Varying an antibody Fv against nitrogen regulatory protein P-II

The target is nitrogen regulatory protein P-II from Maricaulaceae: MARTVRKKLIAIVETPHLKRLIDLFRQCGVTGFTVLEGREGSGLGGDWTREDVLDATEMKVVLSVMKPETAEKVFELAEPFFARYPGIIYAHDVEVVRGERF

The starting binder is an antibody Fv with heavy and light variable domains: VH: QVQLVQSGAEVKKPGASVKVSCKAFGYTFTSYFIHWVRQAPGQGLEWVGWIFAKSGVTNYAQKFQGRVTMTRDTSISTAYMELSRLRSDDTAVYYCARSLNEYGPTGGMAYWGQGTMVTVSS VL: DIQMTQSPSSVSASVGDRVTIACRASQSIDDYLNWYQQRPGKAPQLLIYAASNLHSGVPSRFSGSGSGTDFTLTINSLQPEDFATYYCQQDYSAPRTFGGGTKLEIK

Folding the sequences together gives this model.
């Protein structure tokens, strides 16, 4: 079974901004993604904590596998997004079966 | 008072290219997407593509892929659309429009230029 | 591509009337539906975004509803300036697609 190299993107975003991030993914040609619930987290920037917010904003985790060129588009759009909104986005190489699906 | 001001009407022969400009006023140009939409005489609206002003990343409708190039010059807050290998069915008014939202192309095309008539005739 | 079907293609109405315009998507687009007004010889103007949200400066006589595949623009108590062509448009996926338009004419 042939294996193909792709990019796996992981994004962590506040729930109110999730829809806009998914929109960026879709508009760059991302064909699929999975959203996971964030139960808890810490340490973004060190001095920003959820202890200062009584109804703390829930984080979501977005996972997606895509072609390297699609990932580049996503990163270029996501860089200014995450300069404005809390969260992170990162990627690494993965091998997939049925690479034509990604 | 967001305003988009487009370049003037153009008359072209088949096979030529046209470059339409869209100068932005009254907002932070680099934070928004610029869409391009065309409308043939007496017809409906057709989306051509968008450009994100900060990075220059583009997305084109498949129909125009290979013939359209969208660019911008952030120093003068101006977006451009160039359409090559023109044919008579490219005759239309071409509009630029700014996205509603910062950093995302969805939520509608909130502010429109006045339109640029491009006529392609032999 | 997601096909957007508007109905009716035209409607005649009088000042003060209530008008309803329908838009249907060929697949679910959640609430990714926008409405535009285009007066003769003018650029389109955004009325409604995300199915039901009024864009800044749009009179409250305009309202939008629906989700999934079926959407409605309602104009309560038509005014003389409302006689125009109305377009729905999806921004769920590329390419963005518009309905064929609904021309609202004075009776």
């Amino acid at each position: 079974m042939a294996r193909t190299v792709r990019k796996k993107l992981i994004a962590i975003v506040e729930t109110p901004h999730l829809k806009r991030l998914i929109d960026l993914f879709r508009q760059c040609g991302v064909t699929g993604f999975t959203v996971l619930e964030g139960r808890e987290g810490s340490g973004l920037g060190g001095d920003w904590t959820r202890e200062d917010v009584l109804d703390a904003t829930e984080m979501k985790v977005v996972l997606s596998v895509m072609k390297p060129e699609t990932a580049e588009k996503v990163f270029e759009l996501a860089e200014p997004f995450f300069a404005r909104y809390p969260g992170i986005i990162y990627a690494h190489d993965v091998e997939v079966v049925r690479g034509e699906r990604f | 008072q967001v305003q988009l001001v487009q370049s003037g009407a153009e008359v072209k022969k088949p096979g030529a290219s046209v470059k339409v400009s869209c100068k932005a006023f009254g907002y932070t140009f680099t934070s928004y997407f610029i869409h391009w939409v065309r409308q043939a005489p007496g017809q409906g609206l057709e989306w051509v593509g968008w450009i994100f002003a900060k990075s220059g990343v583009t997305n084109y409708a498949q129909k125009f892929q290979g013939r359209v190039t969208m660019t911008r010059d952030t120093s003068i807050s101006t977006a451009y659309m160039e359409l090559s290998r023109l044919r008579s069915d490219d005759t239309a008014v071409y509009y630029c429009a700014r996205s509603l939202n910062e950093y995302g192309p969805t939520g509608g095309m909130a502010y429109w230029g006045q339109g640029t008539m491009v006529t392609v005739s032999s | 591509d997601i096909q957007m079907t508007q109905s009716p293609s035209s409607v005649s109405a009088s000042v003060g009337d209530r008008v309803t315009i329908a838009c249907r998507a060929s697949q679910s687009i959640d609430d990714y539906l926008n409405w535009y007004q285009q007066r003769p010889g003018k650029a389109p103007q955004l009325l409604i975004y995300a199915a039901s949200n009024l864009h800044s400066g749009v009179p409250s006589r305009f309202s939008g509803s629906g989700s999934g595949t079926d959407f409605t623009l309602t104009i309560n108590s038509l005014q003389p300036e409302d006689f125009a062509t109305y377009y729905c448009q999806q921004d769920y996926s590329a390419p963005r697609t518009f309905g064929g338009g609904t021309k609202l004419e004075i009776k």

The site is mostly helical and joins two stretches of the target, Lys19 to Gly29 and Lys73 to Pro80. The light chain meets the first, heavy CDR2 lies mainly along the second, and heavy CDR3 reaches both. Numbering is sequential along each chain and follows no antibody scheme. Binder residues are labelled heavy or light, and all others belong to the target. Every structure and binding outcome here is a computer prediction, and none is measured.

The first mutant combines heavy Glu102Gln and heavy Thr106Asn, and is predicted to bind worse than the start. Originally, heavy Glu102 forms a salt bridge with target Arg84, and heavy Thr106 rests against target Asp23 and hydrogen bonds to it. The mutant cannot be placed reliably on the target, so its contacts are unknown. The start remains the running best.

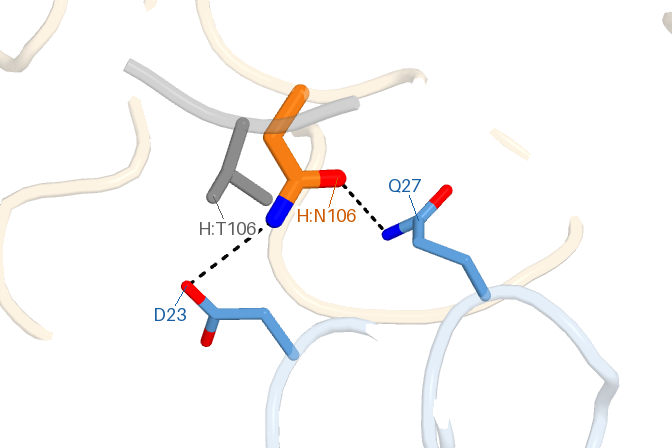
Heavy Thr106Asn is shown near target Asp23 and Gln27, with the old side chain gray, the new one orange and target residues blue. These views use one predicted model apiece and draw its polar contacts as dashes; a bond that most other predictions lack is treated as absent in the text.

Heavy Gly104Tyr is predicted to strengthen binding and becomes the running best. Glycine only grazes target Leu24, whereas tyrosine lies against both Leu24 and Arg20, probably filling empty space. Elsewhere, heavy Trp50 replaces heavy Phe52 against target Leu77, heavy Ser55 meets target Glu76, and light Tyr32 loses its hydrogen bond to target Asp23.

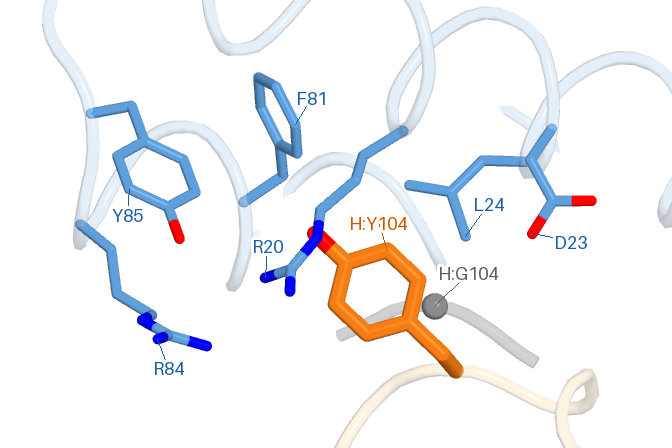
Heavy Gly104Tyr is shown among target residues including Arg20, Asp23 and Leu24.

Light Arg96Trp scores about level with the running best and is not kept. Both side chains hydrogen bond to target Gln27, which may explain why such different residues can substitute here. The ring also leans on Gln27, and heavy Phe52 regains target Leu77, with no evident benefit.

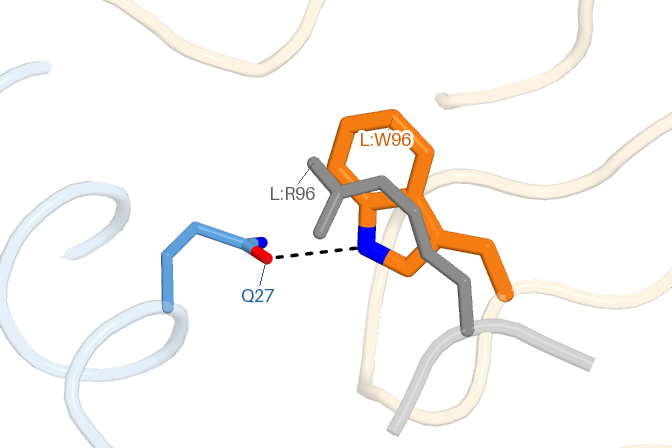
Light Arg96Trp is shown beside target Gln27.

Heavy Val57Arg with light Ser93Thr is predicted to bind far more weakly. In the running best, heavy Val57 nestles against target Lys73, Glu76 and Leu77, while light Ser93 touches target Arg26. A long, positive arginine might fit poorly beside Lys73, but the mutant has no dependable modelled arrangement, and either mutation could be responsible.

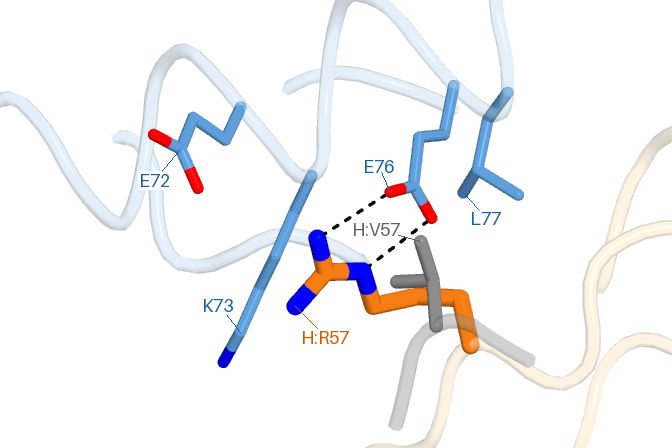
Heavy Val57Arg is shown with target Glu72, Lys73, Glu76 and Leu77.

Heavy Pro105Thr is predicted to be severely damaging. The proline sits against target Gln27, and where the threonine would lie is uncertain. Because proline restricts the backbone, a plausible inference is that it holds heavy CDR3 in a shape that suits the site.

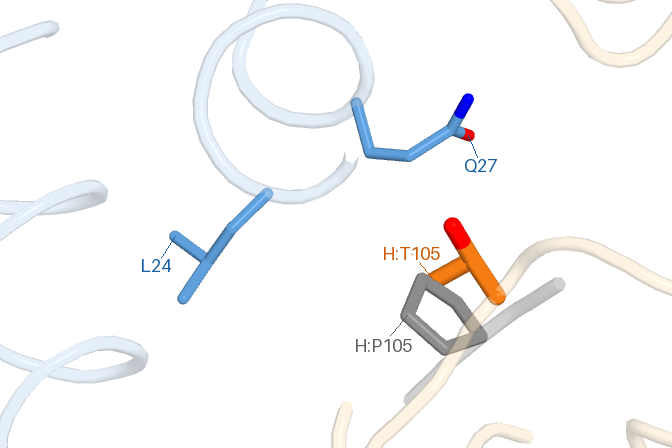
Heavy Pro105Thr is shown near target Leu24 and Gln27.

Light Ala94Pro scores above the running best and is carried forward alongside heavy Tyr104. Alanine makes no consistent contact, while the proline ring reaches target Gln27 and may also steady light CDR3. This apparently outweighs the packing lost between heavy Phe52 and target Pro80, and between heavy Thr106 and target Asp23.

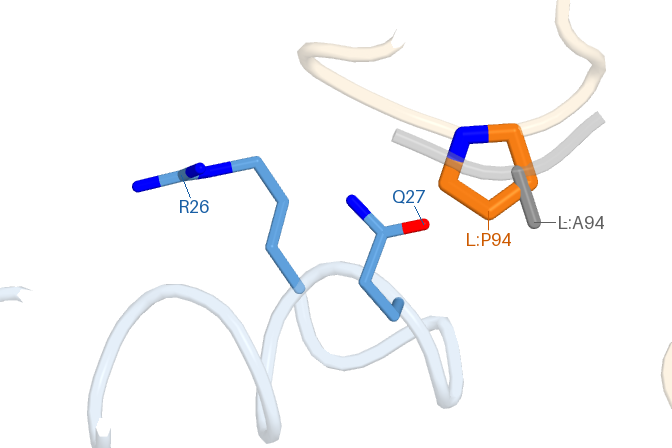
Light Ala94Pro is shown beside target Arg26 and Gln27.

The mutant carrying heavy Tyr104Asn and light Tyr32Trp is predicted to bind much worse. In the running best, heavy Tyr104 covers target Arg20, Asp23 and Leu24 and hydrogen bonds to Asp23, but the shorter asparagine makes no lasting contact. At light 32, tryptophan keeps target Asp23 and gives up Lys19. Heavy Trp50 also leaves target Gln27, and light Tyr92 loses its backbone hydrogen bond to target Arg26. The cost cannot be assigned to one mutation.

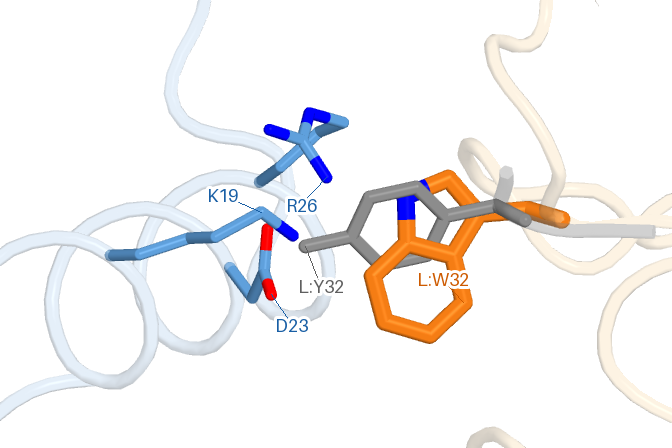
Light Tyr32Trp is shown with target Lys19, Asp23 and Arg26.

Heavy Lys54Arg is predicted to be tolerated, with no clear gain, and is not adopted. Lysine hardly reaches target Glu79, whereas arginine forms a salt bridge with it. Pairing charges means partly stripping them of water, a cost that may cancel the attraction here.

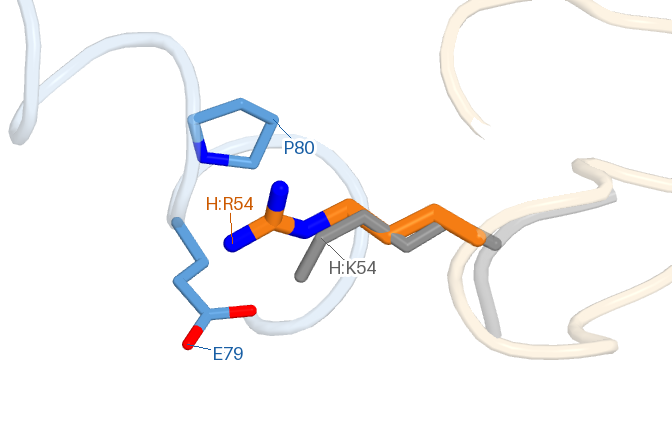
Heavy Lys54Arg is shown near target Glu79 and Pro80.

With heavy Asn59Leu, predicted binding is essentially unchanged, and the running best stands. Asparagine hydrogen bonds to the backbone of target Gln27, while leucine instead presses against target Cys28 and Lys73. Heavy Trp50 loses target Gln27 and heavy Val57 loses target Leu77, so the gains and losses seem to balance.

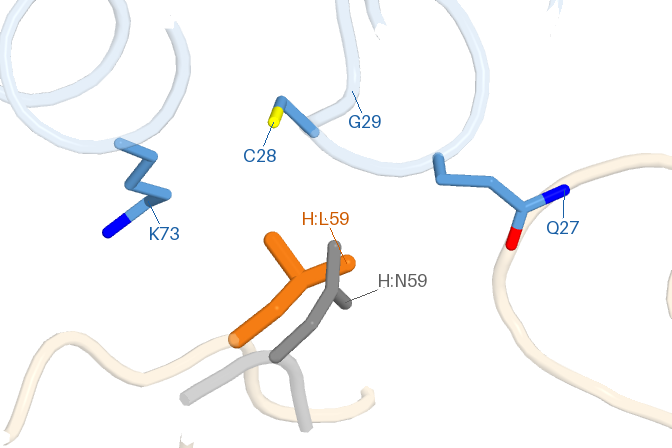
Heavy Asn59Leu is shown with target Gln27, Cys28, Gly29 and Lys73.

Light Tyr92Phe scores on a par with the running best and is set aside. Either ring lies against target Arg26, and the backbone hydrogen bond to target Gln27 persists, although the one to Arg26 goes. The tyrosine hydroxyl therefore appears dispensable.

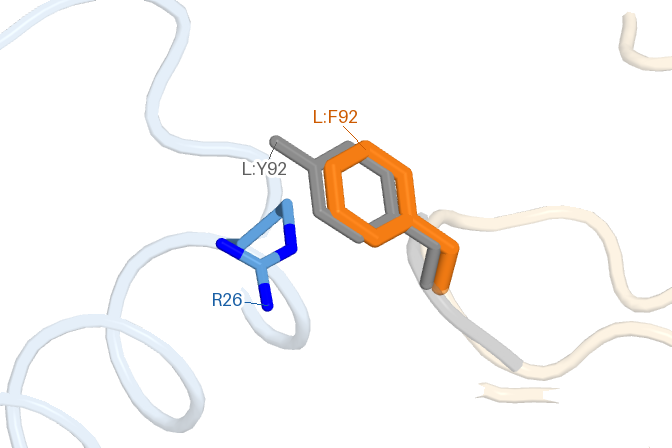
Light Tyr92Phe is shown beside target Arg26.

Combining heavy Lys54Arg with light Arg96Trp leaves predicted binding about the same, so the pair is not kept. Heavy Arg54 again bridges to target Glu79, but light Trp96 now only brushes target Gln27, without the arginine's hydrogen bond. Heavy Tyr104 also loses its hold on target Asp23. A mutation's contacts can thus differ from one background to another.

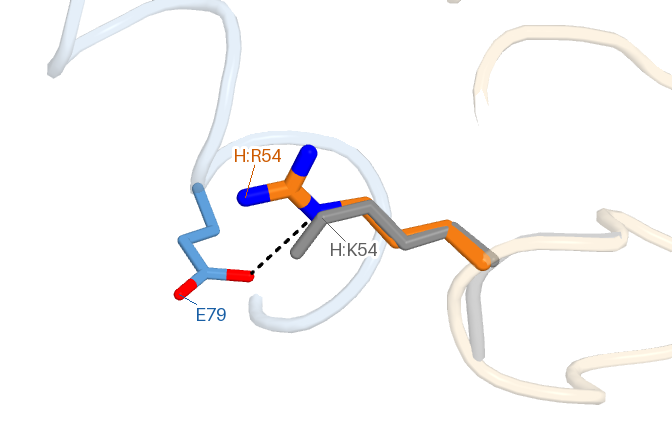
Heavy Lys54Arg is shown beside target Glu79.

Heavy Asn59Ser with light Pro94Asp is predicted to weaken binding greatly. Serine loses the asparagine's hydrogen bond to the backbone of target Gln27, and aspartate scarcely meets Gln27 where proline lay against it. Heavy Trp50 leaves target Leu77, though heavy Phe52 recovers target Pro80. Loosening around Gln27 is a likely cause, but each mutation's share is unknown.

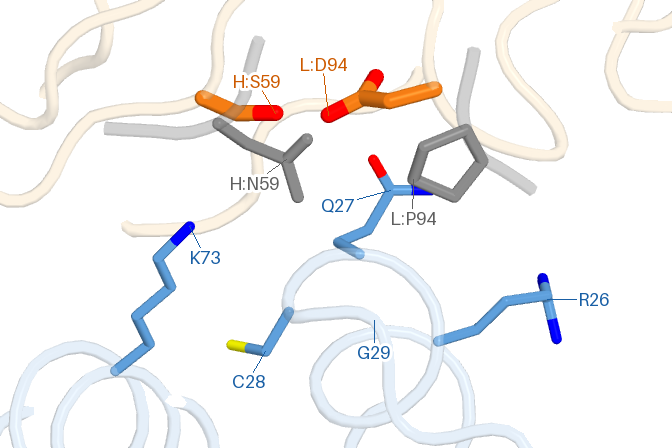
Heavy Asn59Ser and light Pro94Asp are shown with target Arg26, Gln27, Cys28, Gly29 and Lys73.

Light Asp31Glu with light Asp91Gln scores below the running best. The longer glutamate turns a glancing contact with target Lys19 into a salt bridge, and light 91 keeps its backbone hydrogen bond to target Gln27. Heavy Tyr103 gains target Arg84 while heavy Trp50 loses target Gln27. These contacts do not readily explain the decline.

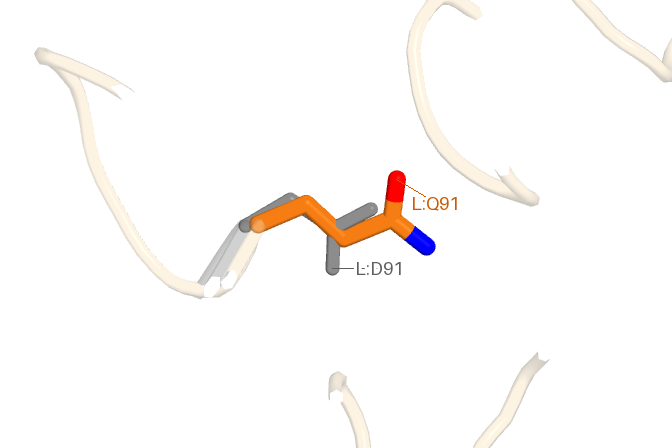
Light Asp91Gln is shown with no target residue near enough to draw.

Heavy Val57Tyr with light Tyr92His scores far below the running best. At heavy 57, tyrosine keeps target Lys73 and Glu76 but exchanges Leu77 for Glu72. At light 92, histidine retains the same contacts as the tolerated phenylalanine. Heavy Trp50 parts from target Gln27 and Leu77, and light Ser93 from target Arg26. Extra bulk at heavy 57 may displace its neighbours, although neither mutation is tested alone.

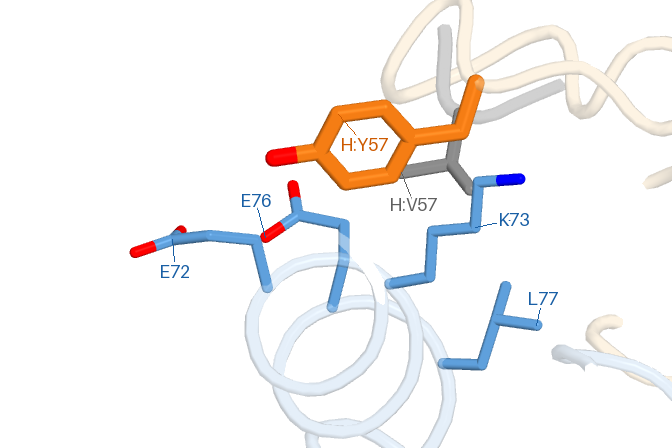
Heavy Val57Tyr is shown with target Glu72, Lys73, Glu76 and Leu77.

Together, heavy Trp50Tyr and light Tyr32Asp are predicted to be highly damaging. In the running best, heavy Trp50 spans the site from target Gln27 to Leu77, and light Tyr32 lies over target Lys19 and Asp23. Both replacements are smaller, but the modelled complex is too uncertain to show what they touch.

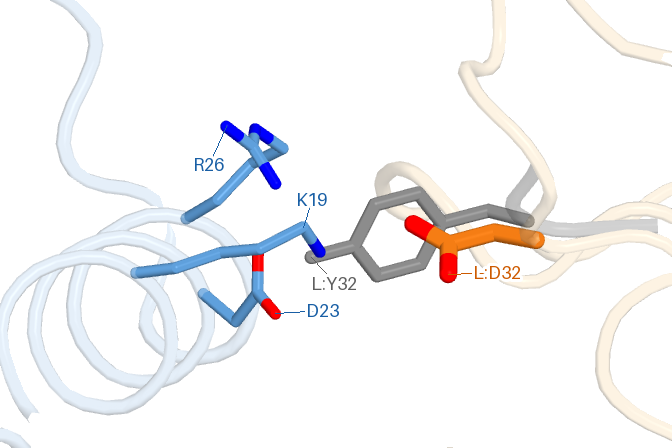
Light Tyr32Asp, from the double mutant, is shown with target Lys19, Asp23 and Arg26.

Light Tyr32Asp alone is predicted to bind more weakly than the running best. The ring's contacts with target Lys19 and Asp23 disappear, and heavy Tyr104 also loses Asp23. Aspartate probably offers too little surface, and Asp23 may repel it. The drop is smaller than in the preceding mutant, suggesting that heavy Trp50Tyr adds harm there.

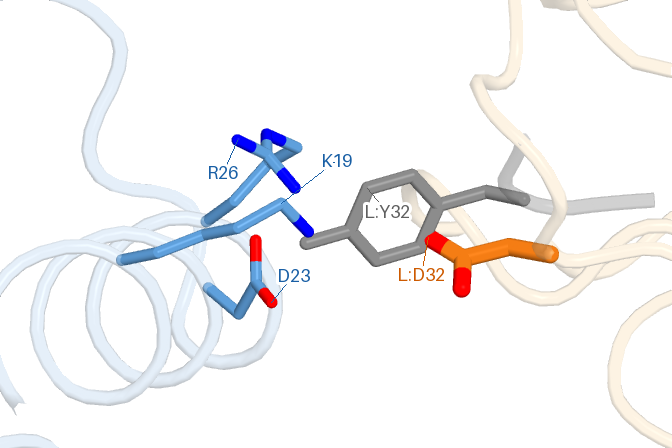
Light Tyr32Asp is shown near target Lys19, Asp23 and Arg26.

Heavy Tyr104Met is predicted to bind about as well as the running best, which keeps its tyrosine. Methionine covers target Arg20, Asp23 and Leu24 without the hydrogen bond to Asp23, and heavy Phe52 regains target Pro80. Filling this space seems to matter more than supplying a ring or a hydroxyl.

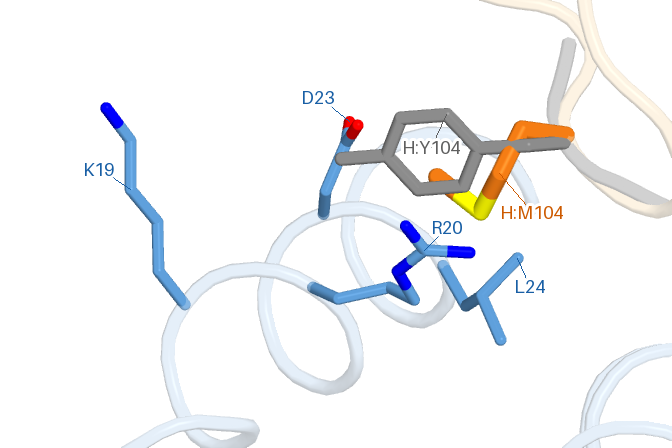
Heavy Tyr104Met is shown with target Lys19, Arg20, Asp23 and Leu24.

Heavy Lys54Arg with heavy Thr106Val is predicted to bind more tightly, and both mutations are kept. Arginine forms its salt bridge with target Glu79. Valine, similar to threonine in shape, stays against target Gln27 but gives up the hydrogen bond to target Asp23. Heavy Tyr104 loses target Leu24, and light Tyr92 its backbone hydrogen bond to target Arg26. Since heavy Lys54Arg alone is neutral, the valine seems to matter, by itself or with the arginine. The contacts do not show why, though a methyl group may be easier to bury than a hydroxyl.

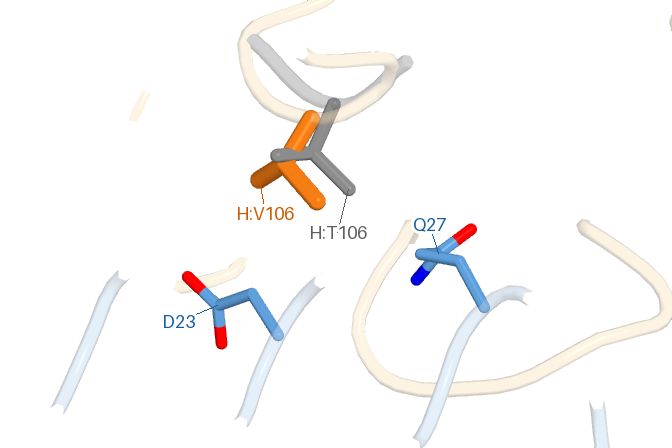
Heavy Thr106Val is shown near target Asp23 and Gln27.

The best design overall carries heavy Lys54Arg, heavy Gly104Tyr, heavy Thr106Val and light Ala94Pro. It is predicted to bind far better than the start, and its interface is modelled with confidence.

Its sequence is: VH: QVQLVQSGAEVKKPGASVKVSCKAFGYTFTSYFIHWVRQAPGQGLEWVGWIFARSGVTNYAQKFQGRVTMTRDTSISTAYMELSRLRSDDTAVYYCARSLNEYYPVGGMAYWGQGTMVTVSS VL: DIQMTQSPSSVSASVGDRVTIACRASQSIDDYLNWYQQRPGKAPQLLIYAASNLHSGVPSRFSGSGSGTDFTLTINSLQPEDFATYYCQQDYSPPRTFGGGTKLEIK

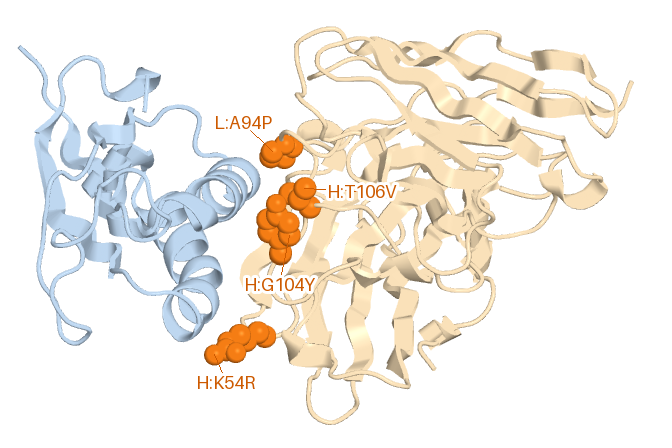
The whole final complex is shown with the target pale blue, the binder pale orange and side chains that differ from the start as orange spheres.

The predictions favor a binder that surrounds target Gln27 with compact, nonpolar side chains: proline at heavy 105 and light 94, and valine at heavy 106, the last tested only alongside heavy Arg54. Light Arg96 and the backbone at light 91 and 92 supply hydrogen bonds to the same glutamine. Along target Lys19, Arg20 and Asp23, they favor broad packing surfaces, with tyrosine or methionine at heavy 104 and tyrosine at light 32.

Around target Leu77, the favored design keeps heavy Phe33, Trp50, Phe52 and Val57, a group of aromatic rings beside a small branched residue. There is more freedom at heavy 59, which accepts leucine, at light 92, which accepts phenylalanine, and at light 96, which accepts tryptophan.

The predictions argue against glycine at heavy 104, threonine at heavy 105 and aspartate at light 32. Paired mutations also cast doubt on enlarging heavy 57, shrinking heavy 50, or placing short polar residues at heavy 104 and light 94. An added salt bridge is not enough by itself to improve predicted binding, and the better designs here appear to owe more to close packing.